# Nanobody substitutions against a CENP-V/GFA domain-containing protein

The target is a CENP-V/GFA domain-containing protein from Halomonadaceae.

Target sequence: MSNGPFYQGDCGCGAVTLMATGAPLGAADCDCPDCCGEDGSATRLLFWPEVSVQFAGGFDELEHHRARHGGEKLRCRRCQEWVLTIHEEAGIMALPAEVLPEMTEPVVDDAALLDRLGHR

Starting nanobody, numbered sequentially along the chain: QVQLQESGGGLVQAGGSLRLSCAASGSILSIYPMTWYRQAPGKQREWVATMAPDGSTFYASSVEGRFTLSRDNAKNTVYLQMNSLKPEDTAVYYCNLQRFTTLYWGQGTQVTVSS

The predicted pose of the binder on its target:
Amino acid sequence: MSNGPFYQGDCGCGAVTLMATGAPLGAADCDCPDCCGEDGSATRLLFWPEVSVQFAGGFDELEHHRARHGGEKLRCRRCQEWVLTIHEEAGIMALPAEVLPEMTEPVVDDAALLDRLGHR
Amino acid sequence: QVQLQESGGGLVQAGGSLRLSCAASGSILSIYPMTWYRQAPGKQREWVATMAPDGSTFYASSVEGRFTLSRDNAKNTVYLQMNSLKPEDTAVYYCNLQRFTTLYWGQGTQVTVSS
């Protein structure tokens, strides 16, 4: 039922749920210390305008962590999965692609977003 | 700061209609999405409907086809028209605005649907 421009997502365990509308600004694979997996592998990020992303449930289950790049990383306290990172001054939210599993459409790569937001 | 005021709740028989209003302070509806949630006794708060800044509307499956969002930007107000009401729609309805992780809530308005 949710076929762009409306996408539902969650932290994986269902405790935190969110919605994204429209299209992301772009995508990039990021392996900085705040984004990489335990083995150093890159995480695919989708960058969204902040007004396009809304939490639908589980607001009290979010843990806030300051990332080295200055963004605010949000994690589900129950499953410890990364939900998104807020880049407040830029008005952008960066979401790991797995948070929005219904978003299967191609997204334009724009690695310059990593530099702009201090990931590299 | 953002303040939200709900109104329009009440007691109605099943099959009836109500229109809820959410008035916001400031001219923020064209910038930020506005969302309705509801909380029934003994249940967790659940999402009902969202109006995006561009005017697009989205509905939970439980209310789709029965509830309709609209807005009046001049009055900085969003409306939730609720038709074909059922006893399971009984809840306190809250409007909400989100700026990043800061959530602004109204005080809520009670909707009671008698069978």

Nothing here is measured: all structures and outcomes are computed predictions.

## Variant 1: Tyr32Arg

Binder Tyr32, in CDR1, rests against target Val51. Tyr32Arg is predicted to be favorable for binding and enters the baseline.

Arg32 trades that contact for a salt bridge with Glu50, on the same target helix. The gain probably comes from placing a long, positively charged side chain within reach of this acid.

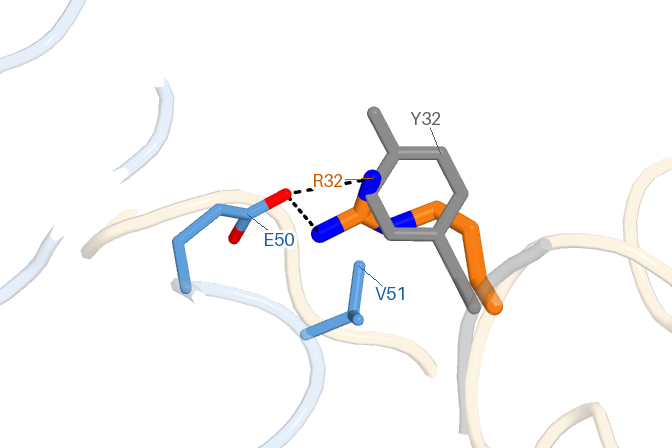
Tyr32Arg, with the old side chain in gray, the new one in orange, and target Glu50 and Val51 in blue. Dashes in these pictures mark polar contacts in a single prediction; the discussion ignores those that don't recur across predictions.

## Variant 2: Phe58Tyr

Binder Phe58, in CDR2, lies against target Asn3, Gly4, Phe6 and Thr21. Checked in silico, Phe58Tyr looks like a wash, and the baseline stands.

Tyr58 keeps these contacts except for target Asn3. The two rings seem to do much the same job, with no evident benefit from the hydroxyl.

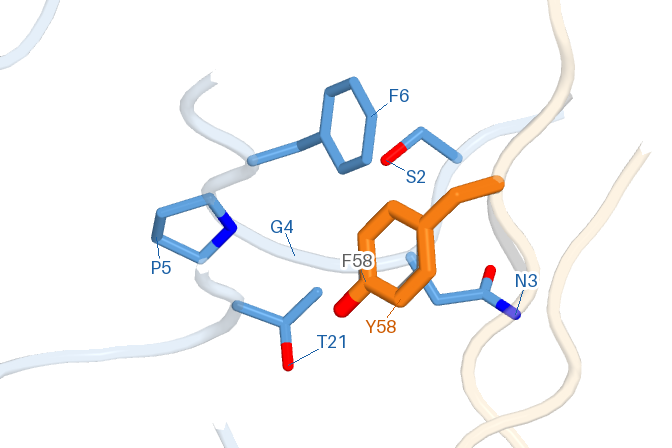
Phe58Tyr beside target Asn3, Gly4, Phe6 and Thr21.

## Variant 3: Ser56Asn

Binder Ser56, in CDR2, has no lasting contact with the target. With Ser56Asn, the binder is predicted to bind about as strongly as the baseline, which keeps serine.

Asn56 only grazes target Gly4, and binder Pro33 picks up target Val51. Position 56 may be too peripheral for an amide to add much.

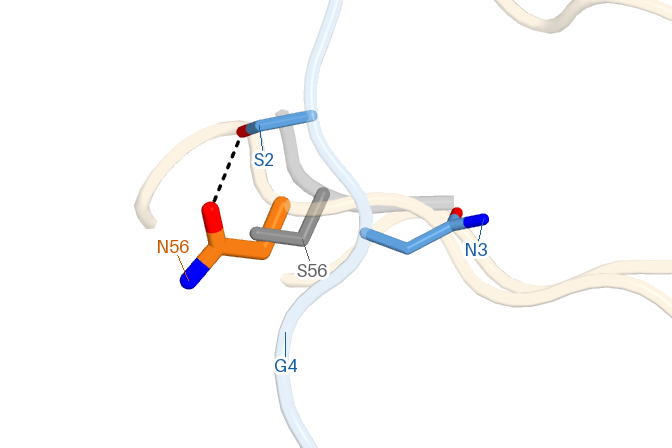
Ser56Asn near target Ser2, Asn3 and Gly4.

## Variant 4: Leu103Met

Binder Leu103, in CDR3, leans on Phe59 in a target loop. Leu103Met is computed to favor binding and is carried forward.

Met103 meets the same ring. Elsewhere, binder Pro33 reaches target Val51, the backbone of binder Tyr59 hydrogen-bonds to target Ser2, and binder Glu64 touches target Met1. Flexible methionine might let this design settle differently, but the local contact does not explain the gain.

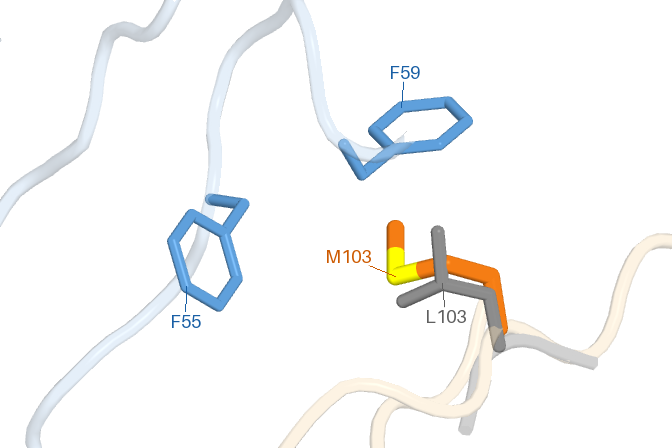
Leu103Met with target Phe55 and Phe59.

## Variant 5: Phe100Arg

Binder Phe100, in CDR3, nestles among target Glu50, Ile86, Glu88, Gly91 and Met93, and its backbone hydrogen-bonds to that Glu50. In silico, Phe100Arg looks like a severe downgrade and is dropped.

The complex has no reliable predicted arrangement, so new contacts cannot be read. Despite the nearby acids, target Ile86 and Met93 make this patch partly nonpolar, which probably suits a ring better than a charge.

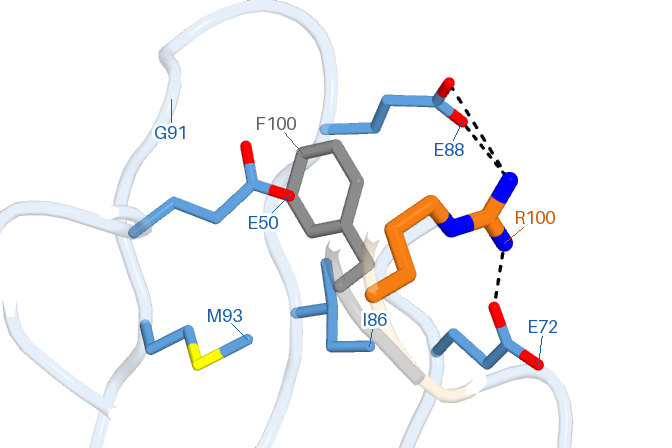
Phe100Arg with target Glu50, Ile86, Glu88, Gly91 and Met93.

## Variant 6: Phe58Tyr + Thr101Ala

Binder Phe58 touches target Gly4, Phe6 and Thr21, while binder Thr101, in CDR3, touches target Phe55 and His64. With Phe58Tyr + Thr101Ala, the binder is predicted to bind more strongly than the baseline, and both substitutions are kept.

Tyr58 retains the same partners. Ala101 lightly brushes target Phe55, His64, Leu74 and Ile86, and its small methyl group may fit more easily against these strands. The neutral result for Phe58Tyr alone points toward Thr101Ala, but it comes from an earlier baseline, so a joint effect remains possible.

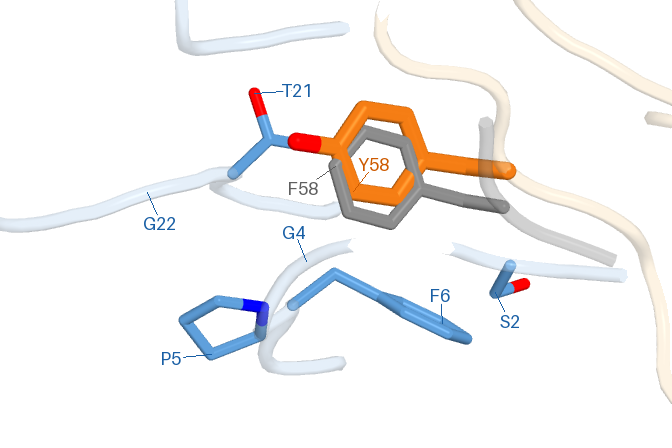
Phe58Tyr against target Gly4, Phe6 and Thr21.

## Variant 7: Tyr58Asn

Binder Tyr58 covers target Gly4, Phe6 and Thr21. Tyr58Asn is predicted to be neutral for binding, so tyrosine stays.

Asn58 touches only target Phe6. Binder Thr57 loses its backbone pairing with target Asn3, and binder Glu64 lets go of target Met1 and Ser2. Apparently neither the ring nor these contacts with the target's N-terminus are essential.

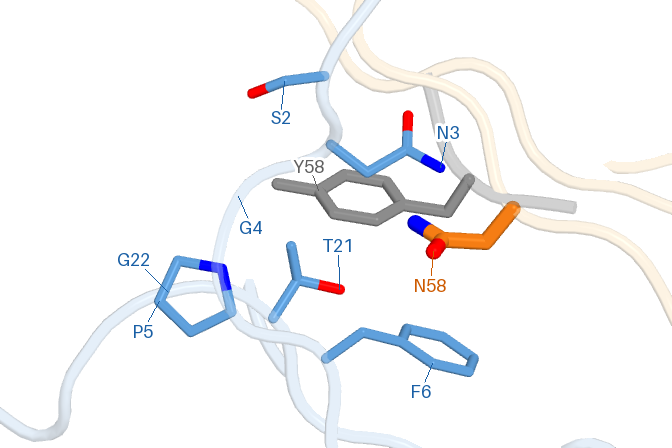
Tyr58Asn beside target Gly4, Phe6 and Thr21.

## Variant 8: Thr57Trp + Gln98Met

Binder Thr57, in CDR2, hydrogen-bonds through its backbone to target Asn3. Binder Gln98, in CDR3, hydrogen-bonds to the backbone of target Val53 and Phe55 and lies against target Gln54. Checked computationally, Thr57Trp + Gln98Met looks like a major downgrade, and neither is kept.

Trp57 preserves the backbone bonds and adds packing against target Ser2 and Asn3. Met98 touches target Phe55 but makes no hydrogen bonds. Binder Arg99 loses its salt bridge to target Glu88, and binder Phe100 loses target Gly91 and Met93. Removing the glutamine amide is a plausible cause, though this pair cannot separate the two effects.

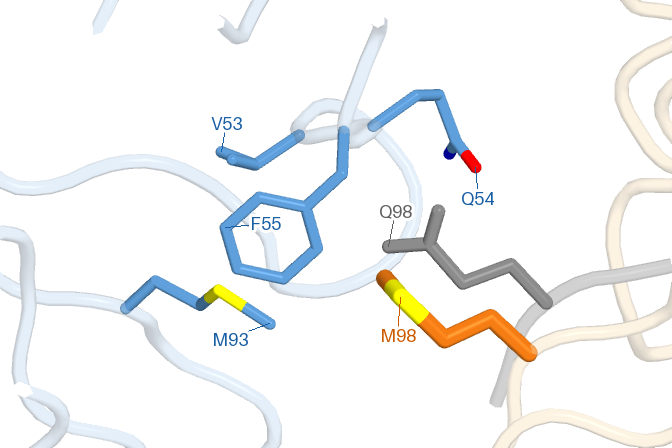
Gln98Met with target Val53, Gln54, Phe55 and Met93.

## Variant 9: Arg99Ile

Binder Arg99, in CDR3, forms a salt bridge with target Glu88. The Arg99Ile binder is expected to bind about as strongly as the baseline, which is unchanged.

Ile99 just skims target Glu50, and binder Phe100 slips off target Met93. The salt bridge appears dispensable, perhaps because pairing the charges barely repays the cost of drawing them out of water.

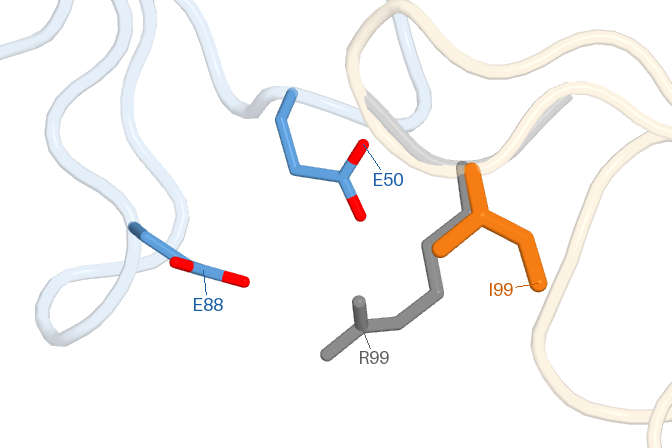
Arg99Ile near target Glu50 and Glu88.

## Variant 10: Met103Leu

Binder Met103 sits against target Phe59. Met103Leu, which restores the starting residue, is modelled as neutral for binding, and methionine remains.

Leu103 contacts the same ring, while binder Thr57 alters how it hydrogen-bonds to target Asn3. Methionine's earlier advantage does not show in a baseline carrying Tyr58 and Ala101, so it may depend on context. Either nonpolar side chain seems to serve here.

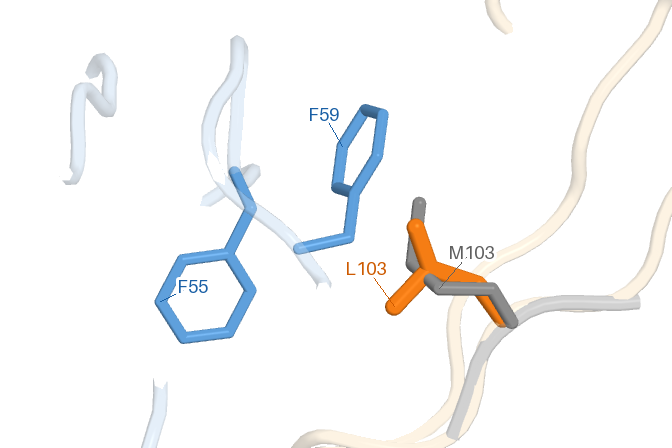
Met103Leu with target Phe55 and Phe59.

## Variant 11: Leu29Ile + Ser56Asn

Binder Leu29, in CDR1, makes no consistent target contact, and binder Ser56 only grazes target Asn3. In silico, Leu29Ile + Ser56Asn looks like a wash and is not adopted.

Ile29 likewise finds no partner, while Asn56 settles against target Asn3. Closer contact with this end of the target again seems to count for little.

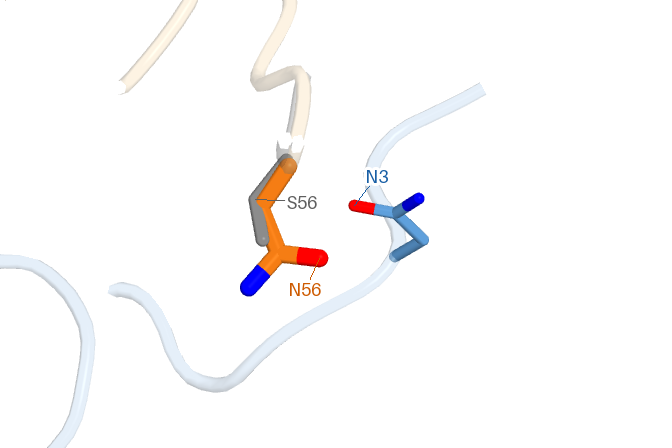
Ser56Asn beside target Asn3.

## Variant 12: Phe100Lys

Binder Phe100 contacts target Glu50, Ile86, Glu88, Gly91 and Met93. With Phe100Lys, the binder is predicted to bind far more weakly than the baseline, so phenylalanine stays.

Lys100 keeps the backbone hydrogen bond to target Glu50 and forms a salt bridge with target Glu88, while binder Arg99 loses its own. Packing shrinks to that Glu88 alone. Together with Phe100Arg, this suggests that a positive charge cannot replace the ring's broad nonpolar contact.

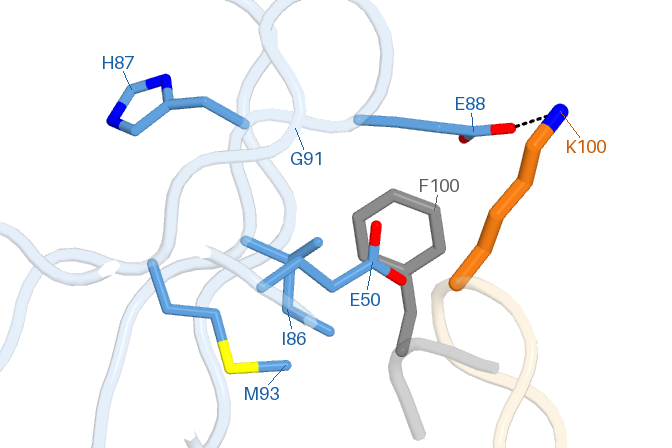
Phe100Lys among target Glu50, Ile86, Glu88, Gly91 and Met93.

## Variant 13: Gln98Ser

Binder Gln98 bonds to the backbone of target Val53 and Phe55 and rests on target Gln54. Gln98Ser is predicted to be strongly unfavorable for binding and is discarded.

Ser98 hydrogen-bonds to target Gln54 instead, and binder Phe100 loses target Met93. Glutamine's amide can both donate to and accept from a strand's backbone. Serine is probably too short to do the same, while the methionine tried earlier has the length but lacks the polar groups.

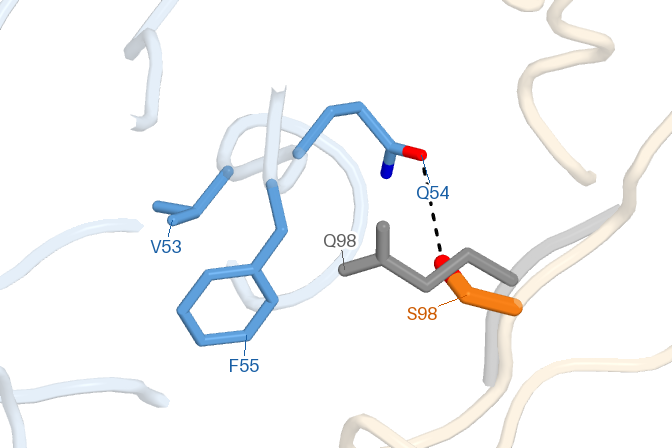
Gln98Ser alongside target Val53, Gln54 and Phe55.

## Variant 14: Tyr59Asn + Phe100Arg

Binder Tyr59, in CDR2, touches target Met1 and bonds through its backbone to target Ser2. Binder Phe100 occupies the patch around target Ile86 and Met93. Checked in silico, Tyr59Asn + Phe100Arg looks like a steep downgrade, and the baseline holds.

No dependable binding geometry emerges. Phe100Arg alone has a similar effect and could account for this one, leaving the role of Tyr59Asn unknown.

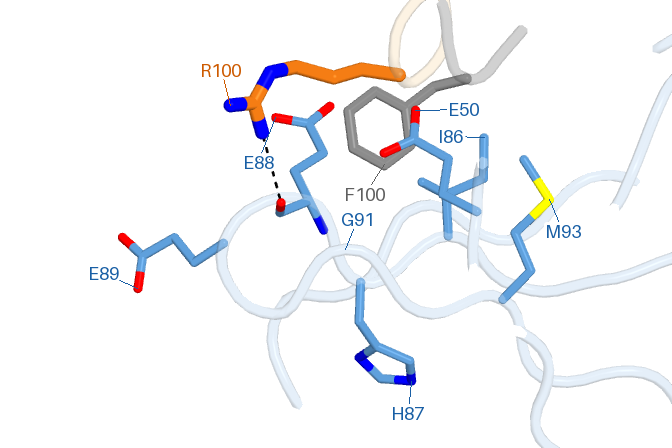
Phe100Arg near target Glu50, Ile86, Glu88, Gly91 and Met93.

## Variant 15: Arg99Gly

Binder Arg99 pairs with the charge of target Glu88. The Arg99Gly binder is computed to bind much more weakly than the baseline and is set aside.

Its placement on the target is too uncertain to interpret. Since isoleucine is tolerated here, losing the salt bridge is unlikely to be the whole cause. Glycine may instead loosen the CDR3 backbone between binder Gln98 and Phe100, both sensitive positions.

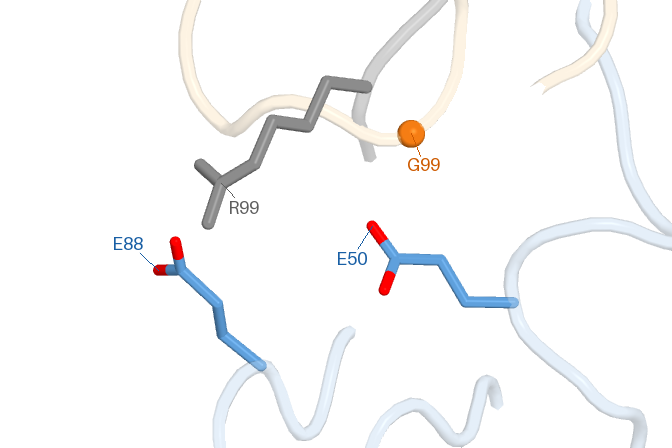
Arg99Gly with target Glu50 and Glu88.

## Variant 16: Thr35Tyr

Binder Thr35, in CDR1, makes only glancing contact with target Gln54. Thr35Tyr is predicted to be neutral for binding and is not carried forward.

Tyr35 presses against target Gln54, which gains hydrogen bonds from binder Tyr37 and Thr50, and binder Pro53 reaches target Val51. In exchange, binder Pro33 leaves target Gln54, binder Trp47 leaves target Ala56, and binder Thr57 loses its backbone pairing with target Asn3. The gains and losses plausibly cancel.

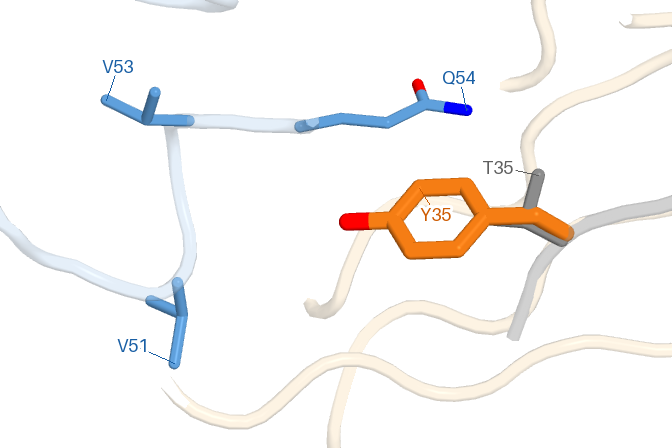
Thr35Tyr beside target Val51, Val53 and Gln54.

## Variant 17: Ser56Tyr

Binder Ser56 scarcely reaches target Asn3. In silico, Ser56Tyr looks like a wash, and serine stays.

Tyr56 lies against target Asn3 and Gly4, but hydrogen bonds are lost between binder Thr57 and target Asn3 and between binder Glu64 and target Ser2. As with asparagine, extra contact along this possibly mobile segment seems to bring no net benefit.

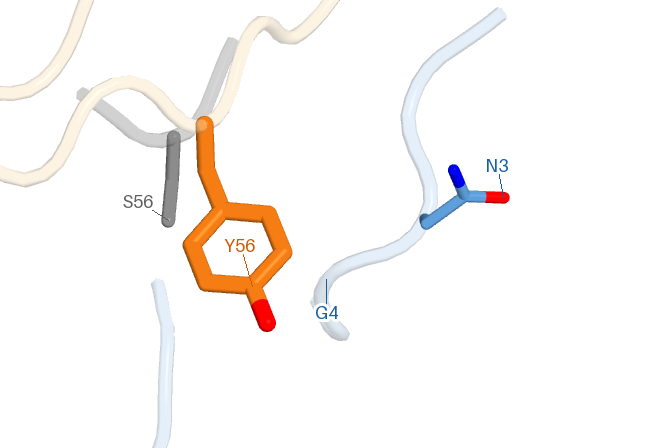
Ser56Tyr near target Asn3 and Gly4.

## Variant 18: Pro33Ile

Binder Pro33, in CDR1, rests on target Val51 and Gln54. With Pro33Ile, the binder is predicted to bind more weakly than the baseline, which keeps proline.

Ile33 contacts target Ser52, Val53 and Gln54. Binder Thr50, Ala52 and Asn96 gain contacts with target Met19, Thr21 and Gln54, respectively. Meanwhile binder Trp47 loses target Ala56, and binder Thr57 loses its bonds to target Asn3. Compact, rigid proline may support a better overall fit, which the added contacts do not make up for.

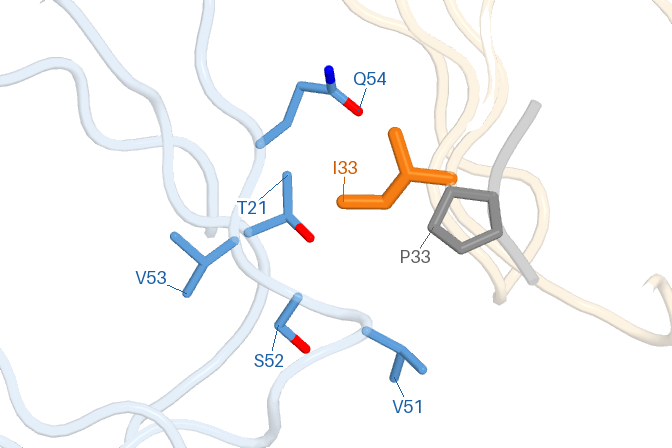
Pro33Ile with target Val51, Ser52, Val53 and Gln54.

## Final design: Tyr32Arg + Phe58Tyr + Thr101Ala + Leu103Met

Variant 6 is the best design overall. It is predicted to bind far better than the starting nanobody, and its interface is modelled with confidence.

Final sequence: QVQLQESGGGLVQAGGSLRLSCAASGSILSIRPMTWYRQAPGKQREWVATMAPDGSTYYASSVEGRFTLSRDNAKNTVYLQMNSLKPEDTAVYYCNLQRFATMYWGQGTQVTVSS

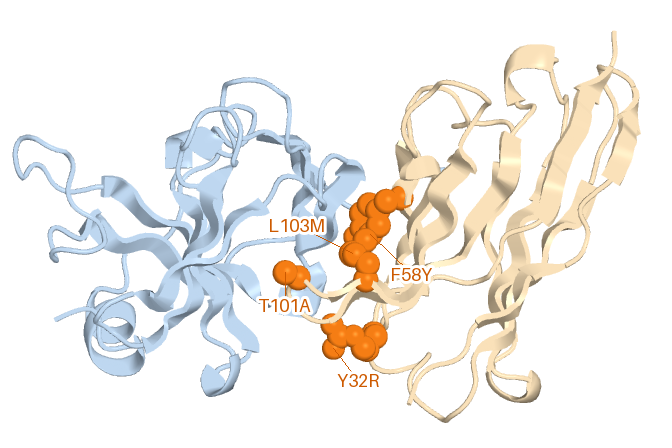
The final complex, with the target in pale blue, the binder in pale orange, and side chains that differ from the start as orange spheres.

## What this target wants from a binder

The predictions favor an interface anchored by CDR3. Binder position 98 is best served by glutamine, whose amide reaches the backbone of target Val53 and Phe55. Position 100 favors phenylalanine against target Ile86, Gly91 and Met93. Between them, position 99 accepts arginine or isoleucine.

In CDR1, the predictions favor arginine at 32, facing target Glu50, and proline at 33. Methionine or leucine at binder position 103 joins framework Tyr37 and Trp105 around target Phe59. Alanine at binder position 101 is favored together with tyrosine at 58, although 58 also tolerates asparagine.

Larger side chains at binder positions 35 and 56 bring no predicted gain. The substitutions to avoid are a positive charge at 100, loss of the amide at 98, glycine at 99 and, less severely, isoleucine at 33.